# Mutating a nanobody against an acyl carrier protein

The target is an acyl carrier protein from Planctomycetota.

Target sequence: MMADEIRQAVRTHLLEDVLAGEDPSNLTDDMPLRTSGIIDSMGVIRLTGFLEQRFGIRVEAHETGVENTDTVDAIVSFVESKAD

Starting nanobody, numbered sequentially rather than by an antibody scheme: QVQLQESGGGLVQAGGSLRLSCAASGTFPEKQYNGWYRQAPGKQREWVAGIIDEDMILYADFVKGRFTISRDNAKNTVFLQMNSLKPEDTAVYYCNRTVREGGRPAFPWGKGTQVTVSS

Modelled complex:
């Protein structure tokens, strides 16, 4: 699974969910999402469900921490690590 | 509604310092994210630093201790102290903050302030 495909899907999800109405250029892949409050606890649940459905991975509750979900870059790396 | 205005940009020699300010209307909630970003011509905008409160401050790796973010709640202002400036720091610098209106996050951005670092 190519990282560019994962990144585009994650960006689209965020821009259609928590960032509805935002200019796509305002979402940088290195900006904090969890620590900034952009993604709250409900947003993490929706993101997790999206990742599982879109990429066919299983996300455990202990894996949804800031280290894996705080940036688009981190989310992409996390999905790549699960795509074994 | 929050309005943001950056100031403090300008032309400086390499190795010099600038302090950017981001003044906001209204009051700061105690746990409100404020961030600094930059965008050079022909490049994508990139995150520089963020602050939620005195206990939660984050920097991009390229900062390497050269920049310091801080806030003054009484003035509703966030600062970026930039030291040891390099030509590659040349960019328009933007601030933003996360606000919530009816449970939905929004991202007010300032108009930006130009920083130019000459060699």

All structures and binding outcomes here are computed predictions, with no affinity measurements behind them.

## Mutant 1: I52H + R104K

The I52H + R104K variant may well bind less tightly than the parent sequence, the best design so far, according to the prediction. Beforehand, CDR2 residue I52 rests against target T35, and CDR3 residue R104 grazes target A20. The mutant has no reliable pose, and neither mutation can be singled out. Both are dropped.

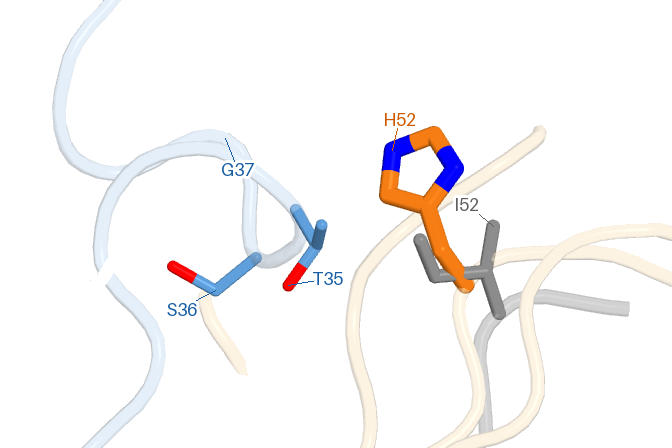
I52H near target T35, S36 and G37, with the old side chain gray, the new one orange and target residues blue. The close-ups each come from a single predicted structure, whose polar contacts are dashed; some don't hold up in repeat predictions, and the text doesn't count them.

## Mutant 2: T98V

The predicted binding call for T98V is a gain. In CDR3, T98 hydrogen-bonds to the backbone of target S36 and touches target I38. Valine, similar in shape but nonpolar, gives up that bond and nestles against both residues. Hydrophobic contact seems to be worth more here than the hydroxyl. T98V joins the parent sequence.

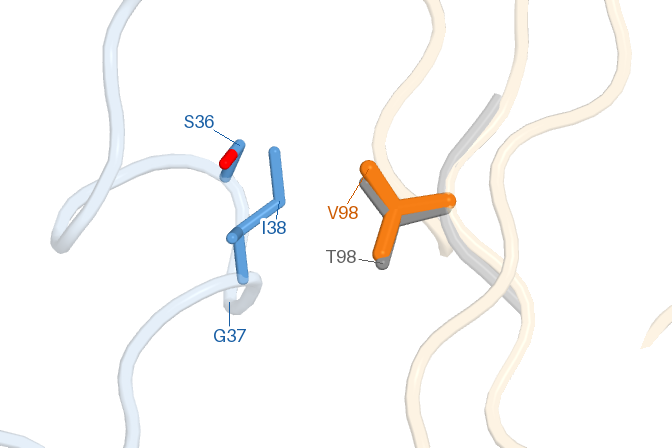
T98V beside target S36, G37 and I38.

## Mutant 3: Y33K

With Y33K, predicted binding goes down sharply. Y33, in CDR1, lies against target P32 and S36, whereas the lysine mutant cannot be placed with confidence. A flexible, charged chain is probably a poor substitute for a flat ring, even on an acidic target. The parent sequence keeps Y33.

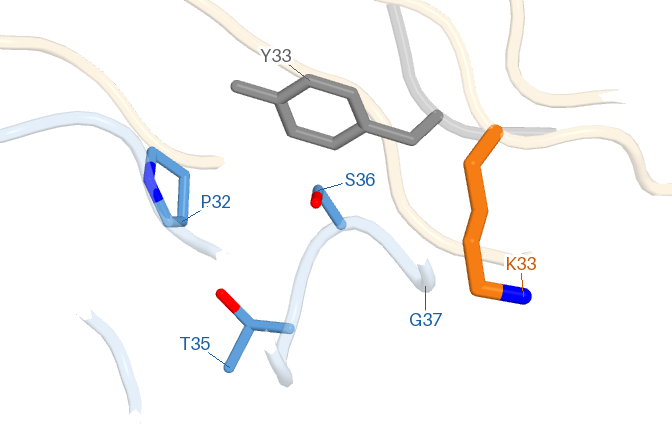
Y33K with target P32, T35, S36 and G37.

## Mutant 4: Y33V

Taken alone, Y33V is expected to bind far less tightly than the parent sequence. No dependable pose emerges, and the mutation is discarded. Valine may be too short to reach target P32 and S36 as tyrosine does. Since it is uncharged, lysine's charge is unlikely to be the whole explanation at this position.

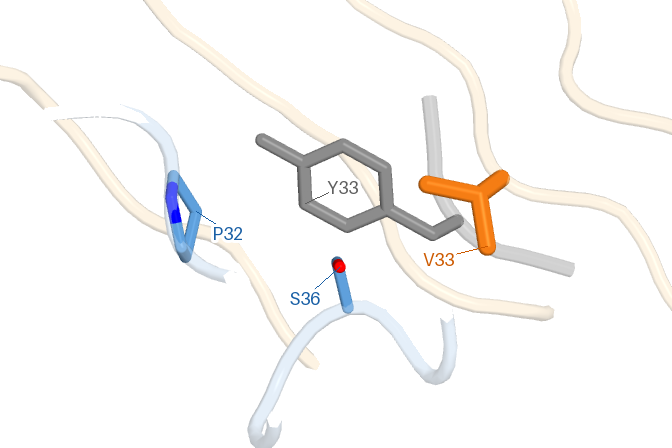
Y33V next to target P32 and S36.

## Mutant 5: Y33L

The computed call for Y33L is a large loss. Leucine is longer than valine, yet it too leaves the pose uncertain. The surface at target P32 and S36 appears to need more than hydrophobic bulk, perhaps an aromatic face. Y33 stays.

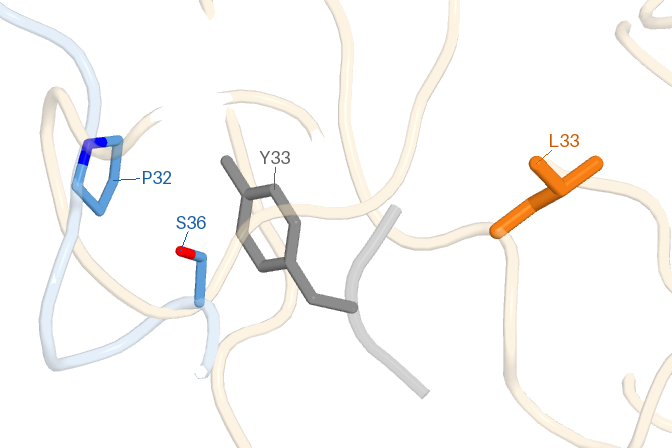
Y33L near target P32 and S36, with the mutant laid onto the parent sequence's pose.

## Mutant 6: L58G

With L58G, modelled binding falls steeply. L58, in CDR2, covers target P32 and T35, and the glycine mutant has no trustworthy pose. Glycine removes the side chain and allows more backbone motion, either of which could explain the loss. L58 is retained.

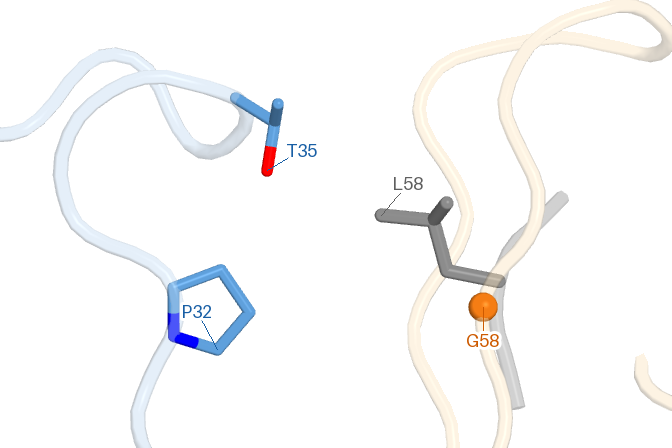
L58G opposite target P32 and T35.

## Mutant 7: A106M + F107Y

The A106M + F107Y variant is predicted to bind much more weakly than the parent sequence. In CDR3, A106 only brushes target E22, while F107 sits among target L19, E22, N26 and M31. The mutant's placement is unclear. The added hydroxyl or the longer methionine might crowd the site, but their effects cannot be separated. Neither is kept.

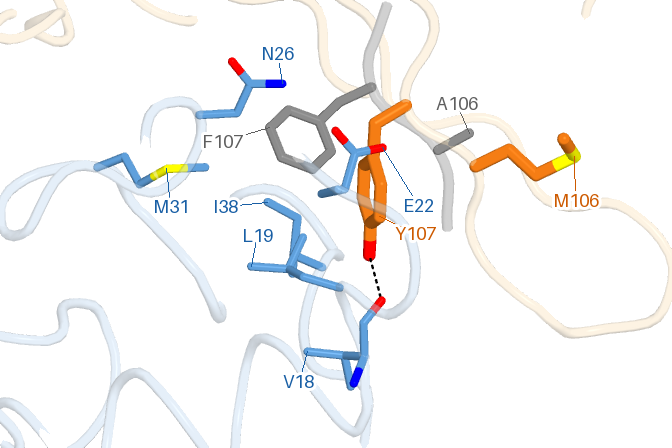
A106M + F107Y with target V18, L19, E22, N26, M31 and I38.

## Mutant 8: F107L

The predicted call for F107L is a large gain. Leucine keeps the contact with target L19, leaves E22, N26 and M31, and reaches I38. Binder P105 now meets target I38 as well. A smaller, branched side chain may let CDR3 settle onto this hydrophobic patch better than a ring does. F107L joins T98V in the parent sequence.

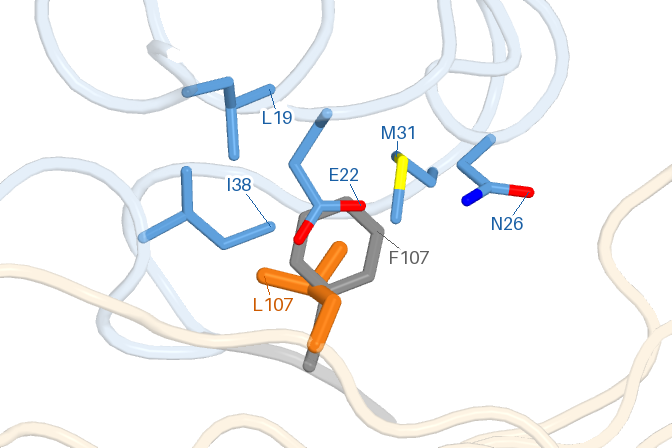
F107L among target L19, E22, N26, M31 and I38.

## Mutant 9: D55G

With D55G, predicted binding essentially stays put. Neither aspartate nor glycine at this CDR2 position makes lasting contact with the target, which probably explains the indifference. The parent sequence keeps D55.

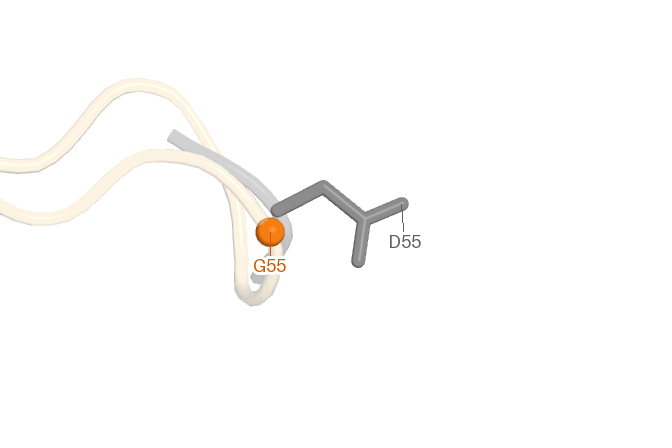
D55G, with no target residue close enough to be drawn.

## Mutant 10: I52T + A106V

The I52T + A106V variant may well bind more tightly than the parent sequence, the prediction suggests. Binder T52 only skims target T35, which I52 pressed against, and binder position 106 has no persistent contact as alanine or valine. The contacts do not explain the gain, and neither mutation can claim it alone. Both are carried forward.

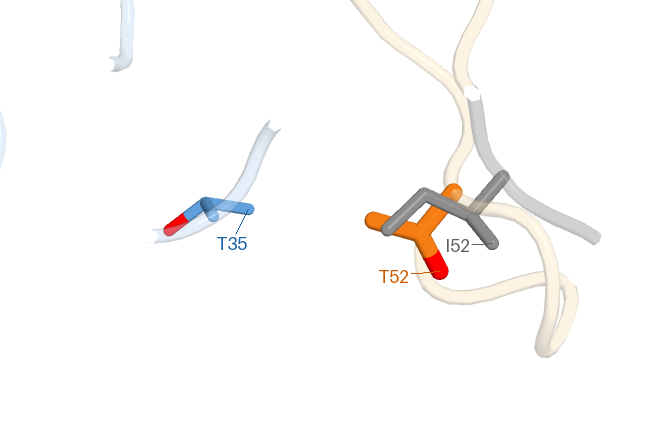
I52T beside target T35.

## Mutant 11: V98T

The computed call for the reversion V98T is a loss. Threonine touches target S36 and I38 just as valine does, but its original hydrogen bond does not return. A hydroxyl without a partner next to a hydrophobic residue is a plausible cost. V98 stays, now favored in two different backgrounds.

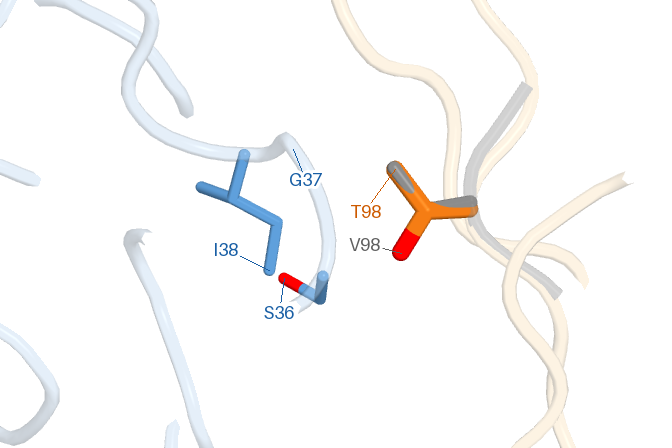
V98T alongside target S36, G37 and I38.

## Mutant 12: N96I + V98Q

With N96I + V98Q, expected binding drops a long way. In CDR3, N96 lightly touches target M31, and V98 fits against target S36 and I38. The mutant yields no convincing pose. A longer, polar glutamine may suit valine's spot poorly, though N96I could also be responsible. Both are set aside.

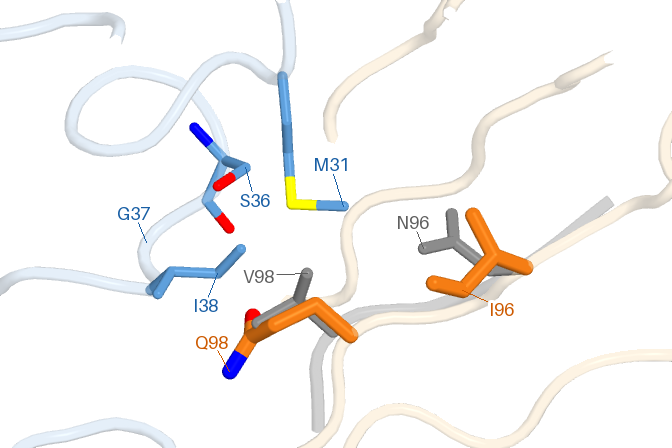
N96I + V98Q near target M31, S36, G37 and I38.

## Mutant 13: N96D

On its own, N96D is predicted to bind far less tightly than the parent sequence. Aspartate keeps the faint contact with target M31, but framework R45 loses its hydrogen bond to target N26. Framework E46 also no longer sits near the like-charged target D30, a relief that evidently does not compensate. A new negative charge facing an acidic target may shift the framework's fit. N96 is retained.

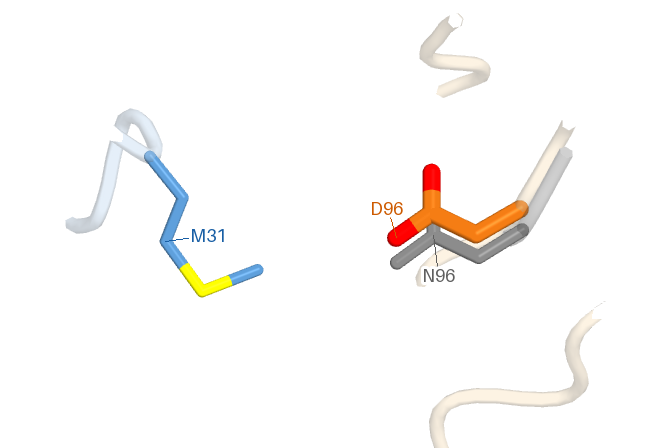
N96D next to target M31.

## Mutant 14: Y33H

The modelled call for Y33H is a loss. Histidine preserves tyrosine's contact with target S36, and binder L107 gains one with target M31, so the contacts do not account for the decline. The smaller ring may fill the space less well, although the setback is milder than with the nonaromatic replacements in an earlier parent sequence. Y33 remains.

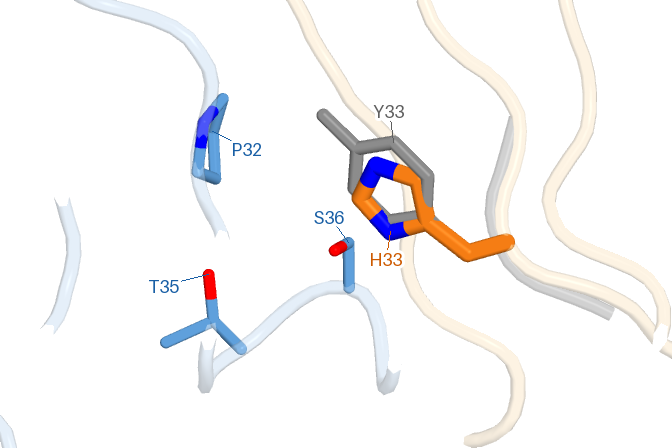
Y33H with target P32, T35 and S36.

## Mutant 15: R100E + P105I

With R100E + P105I, predicted binding goes down. In CDR3, R100 forms a salt bridge with target D40 and hydrogen-bonds to the backbone of target G37 and I38. Glutamate makes no stable contact. Isoleucine at binder position 105 keeps target I38 but trades V18 for L19.

Elsewhere, binder L107 gains contact and a backbone hydrogen bond with target E22, while binder R45 loses its bond to target N26 and binder E46 moves away from target D30. The charge reversal is the likelier cause of the loss, but it is not tested alone. Neither mutation is kept.

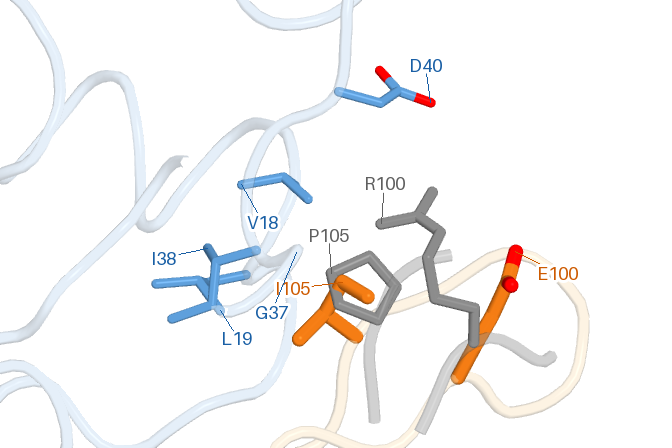
R100E + P105I with target V18, L19, G37, I38 and D40.

## Mutant 16: V98R

Taken alone, V98R is expected to bind much less tightly than the parent sequence. Valine's fit against target S36 and I38 gives way to an unresolved pose. Arginine is probably too long and too polar for this spot, consistent with the other polar residues tried here. V98 stays.

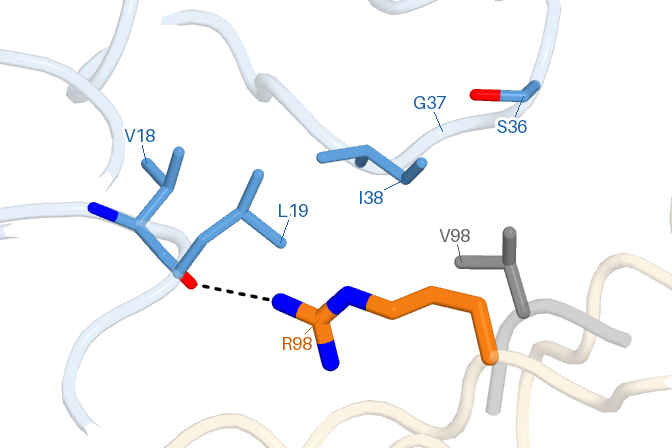
V98R near target V18, L19, S36, G37 and I38.

## Mutant 17: Y33F

The predicted call for Y33F is a loss. Phenylalanine touches target P32, T35 and S36, where tyrosine in this parent sequence touches only S36, so broader contact need not mean a better design. Tyrosine's hydroxyl seems to matter, although no hydrogen bond to the target shows why. Y33 is kept.

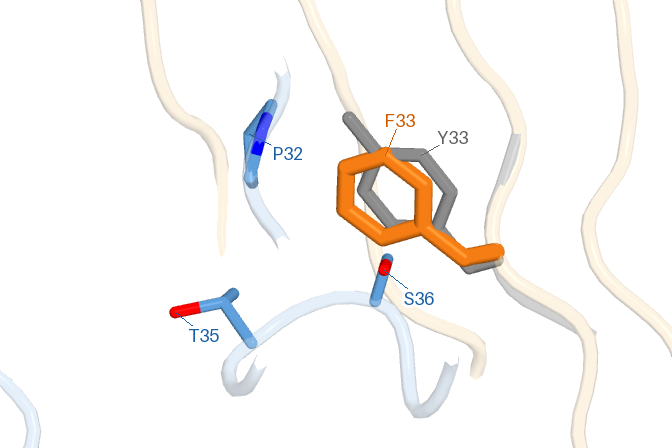
Y33F against target P32, T35 and S36.

## The resulting nanobody

The best design is mutant 10, which carries I52T + T98V + A106V + F107L. It is predicted to bind far better than the starting nanobody, and its interface is modelled with confidence.

Final sequence: QVQLQESGGGLVQAGGSLRLSCAASGTFPEKQYNGWYRQAPGKQREWVAGITDEDMILYADFVKGRFTISRDNAKNTVFLQMNSLKPEDTAVYYCNRVVREGGRPVLPWGKGTQVTVSS

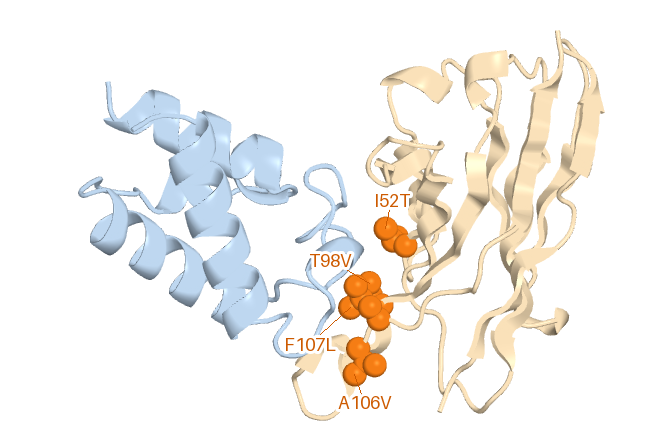
The final complex, with the target pale blue, the binder pale orange and side chains that differ from the start as orange spheres.

## What this target wants from a binder

The predictions favor compact hydrophobic side chains against the target's loops around L19 and I38. Binder V98 covers target S36 and I38, and binder L107 covers target L19 and I38, with binder P105 alongside on target V18 and I38. Valine outperforms threonine and arginine at 98, and leucine outperforms phenylalanine at 107. At the edge of this patch, binder R100 pairs with target D40 and the nearby backbone, so arginine looks worth keeping.

Along target P32, T35 and S36, the predictions favor tyrosine at binder position 33, with other rings second best and nonaromatic residues far behind. Binder position 58 does much better with leucine than with glycine. T52 and V106 are supported only as a pair.

The framework also carries part of the modelled interface, although its contacts are not tested by mutation. Binder Y37 meets target M31, binder W47 lies along target D30, M31 and P32, and binder R45 and W109 engage target N26.

The predictions argue against replacing binder Y33, stripping the side chain from L58, putting polar or bulky residues at 98, and adding negative charge at 96 or, less certainly, at 100.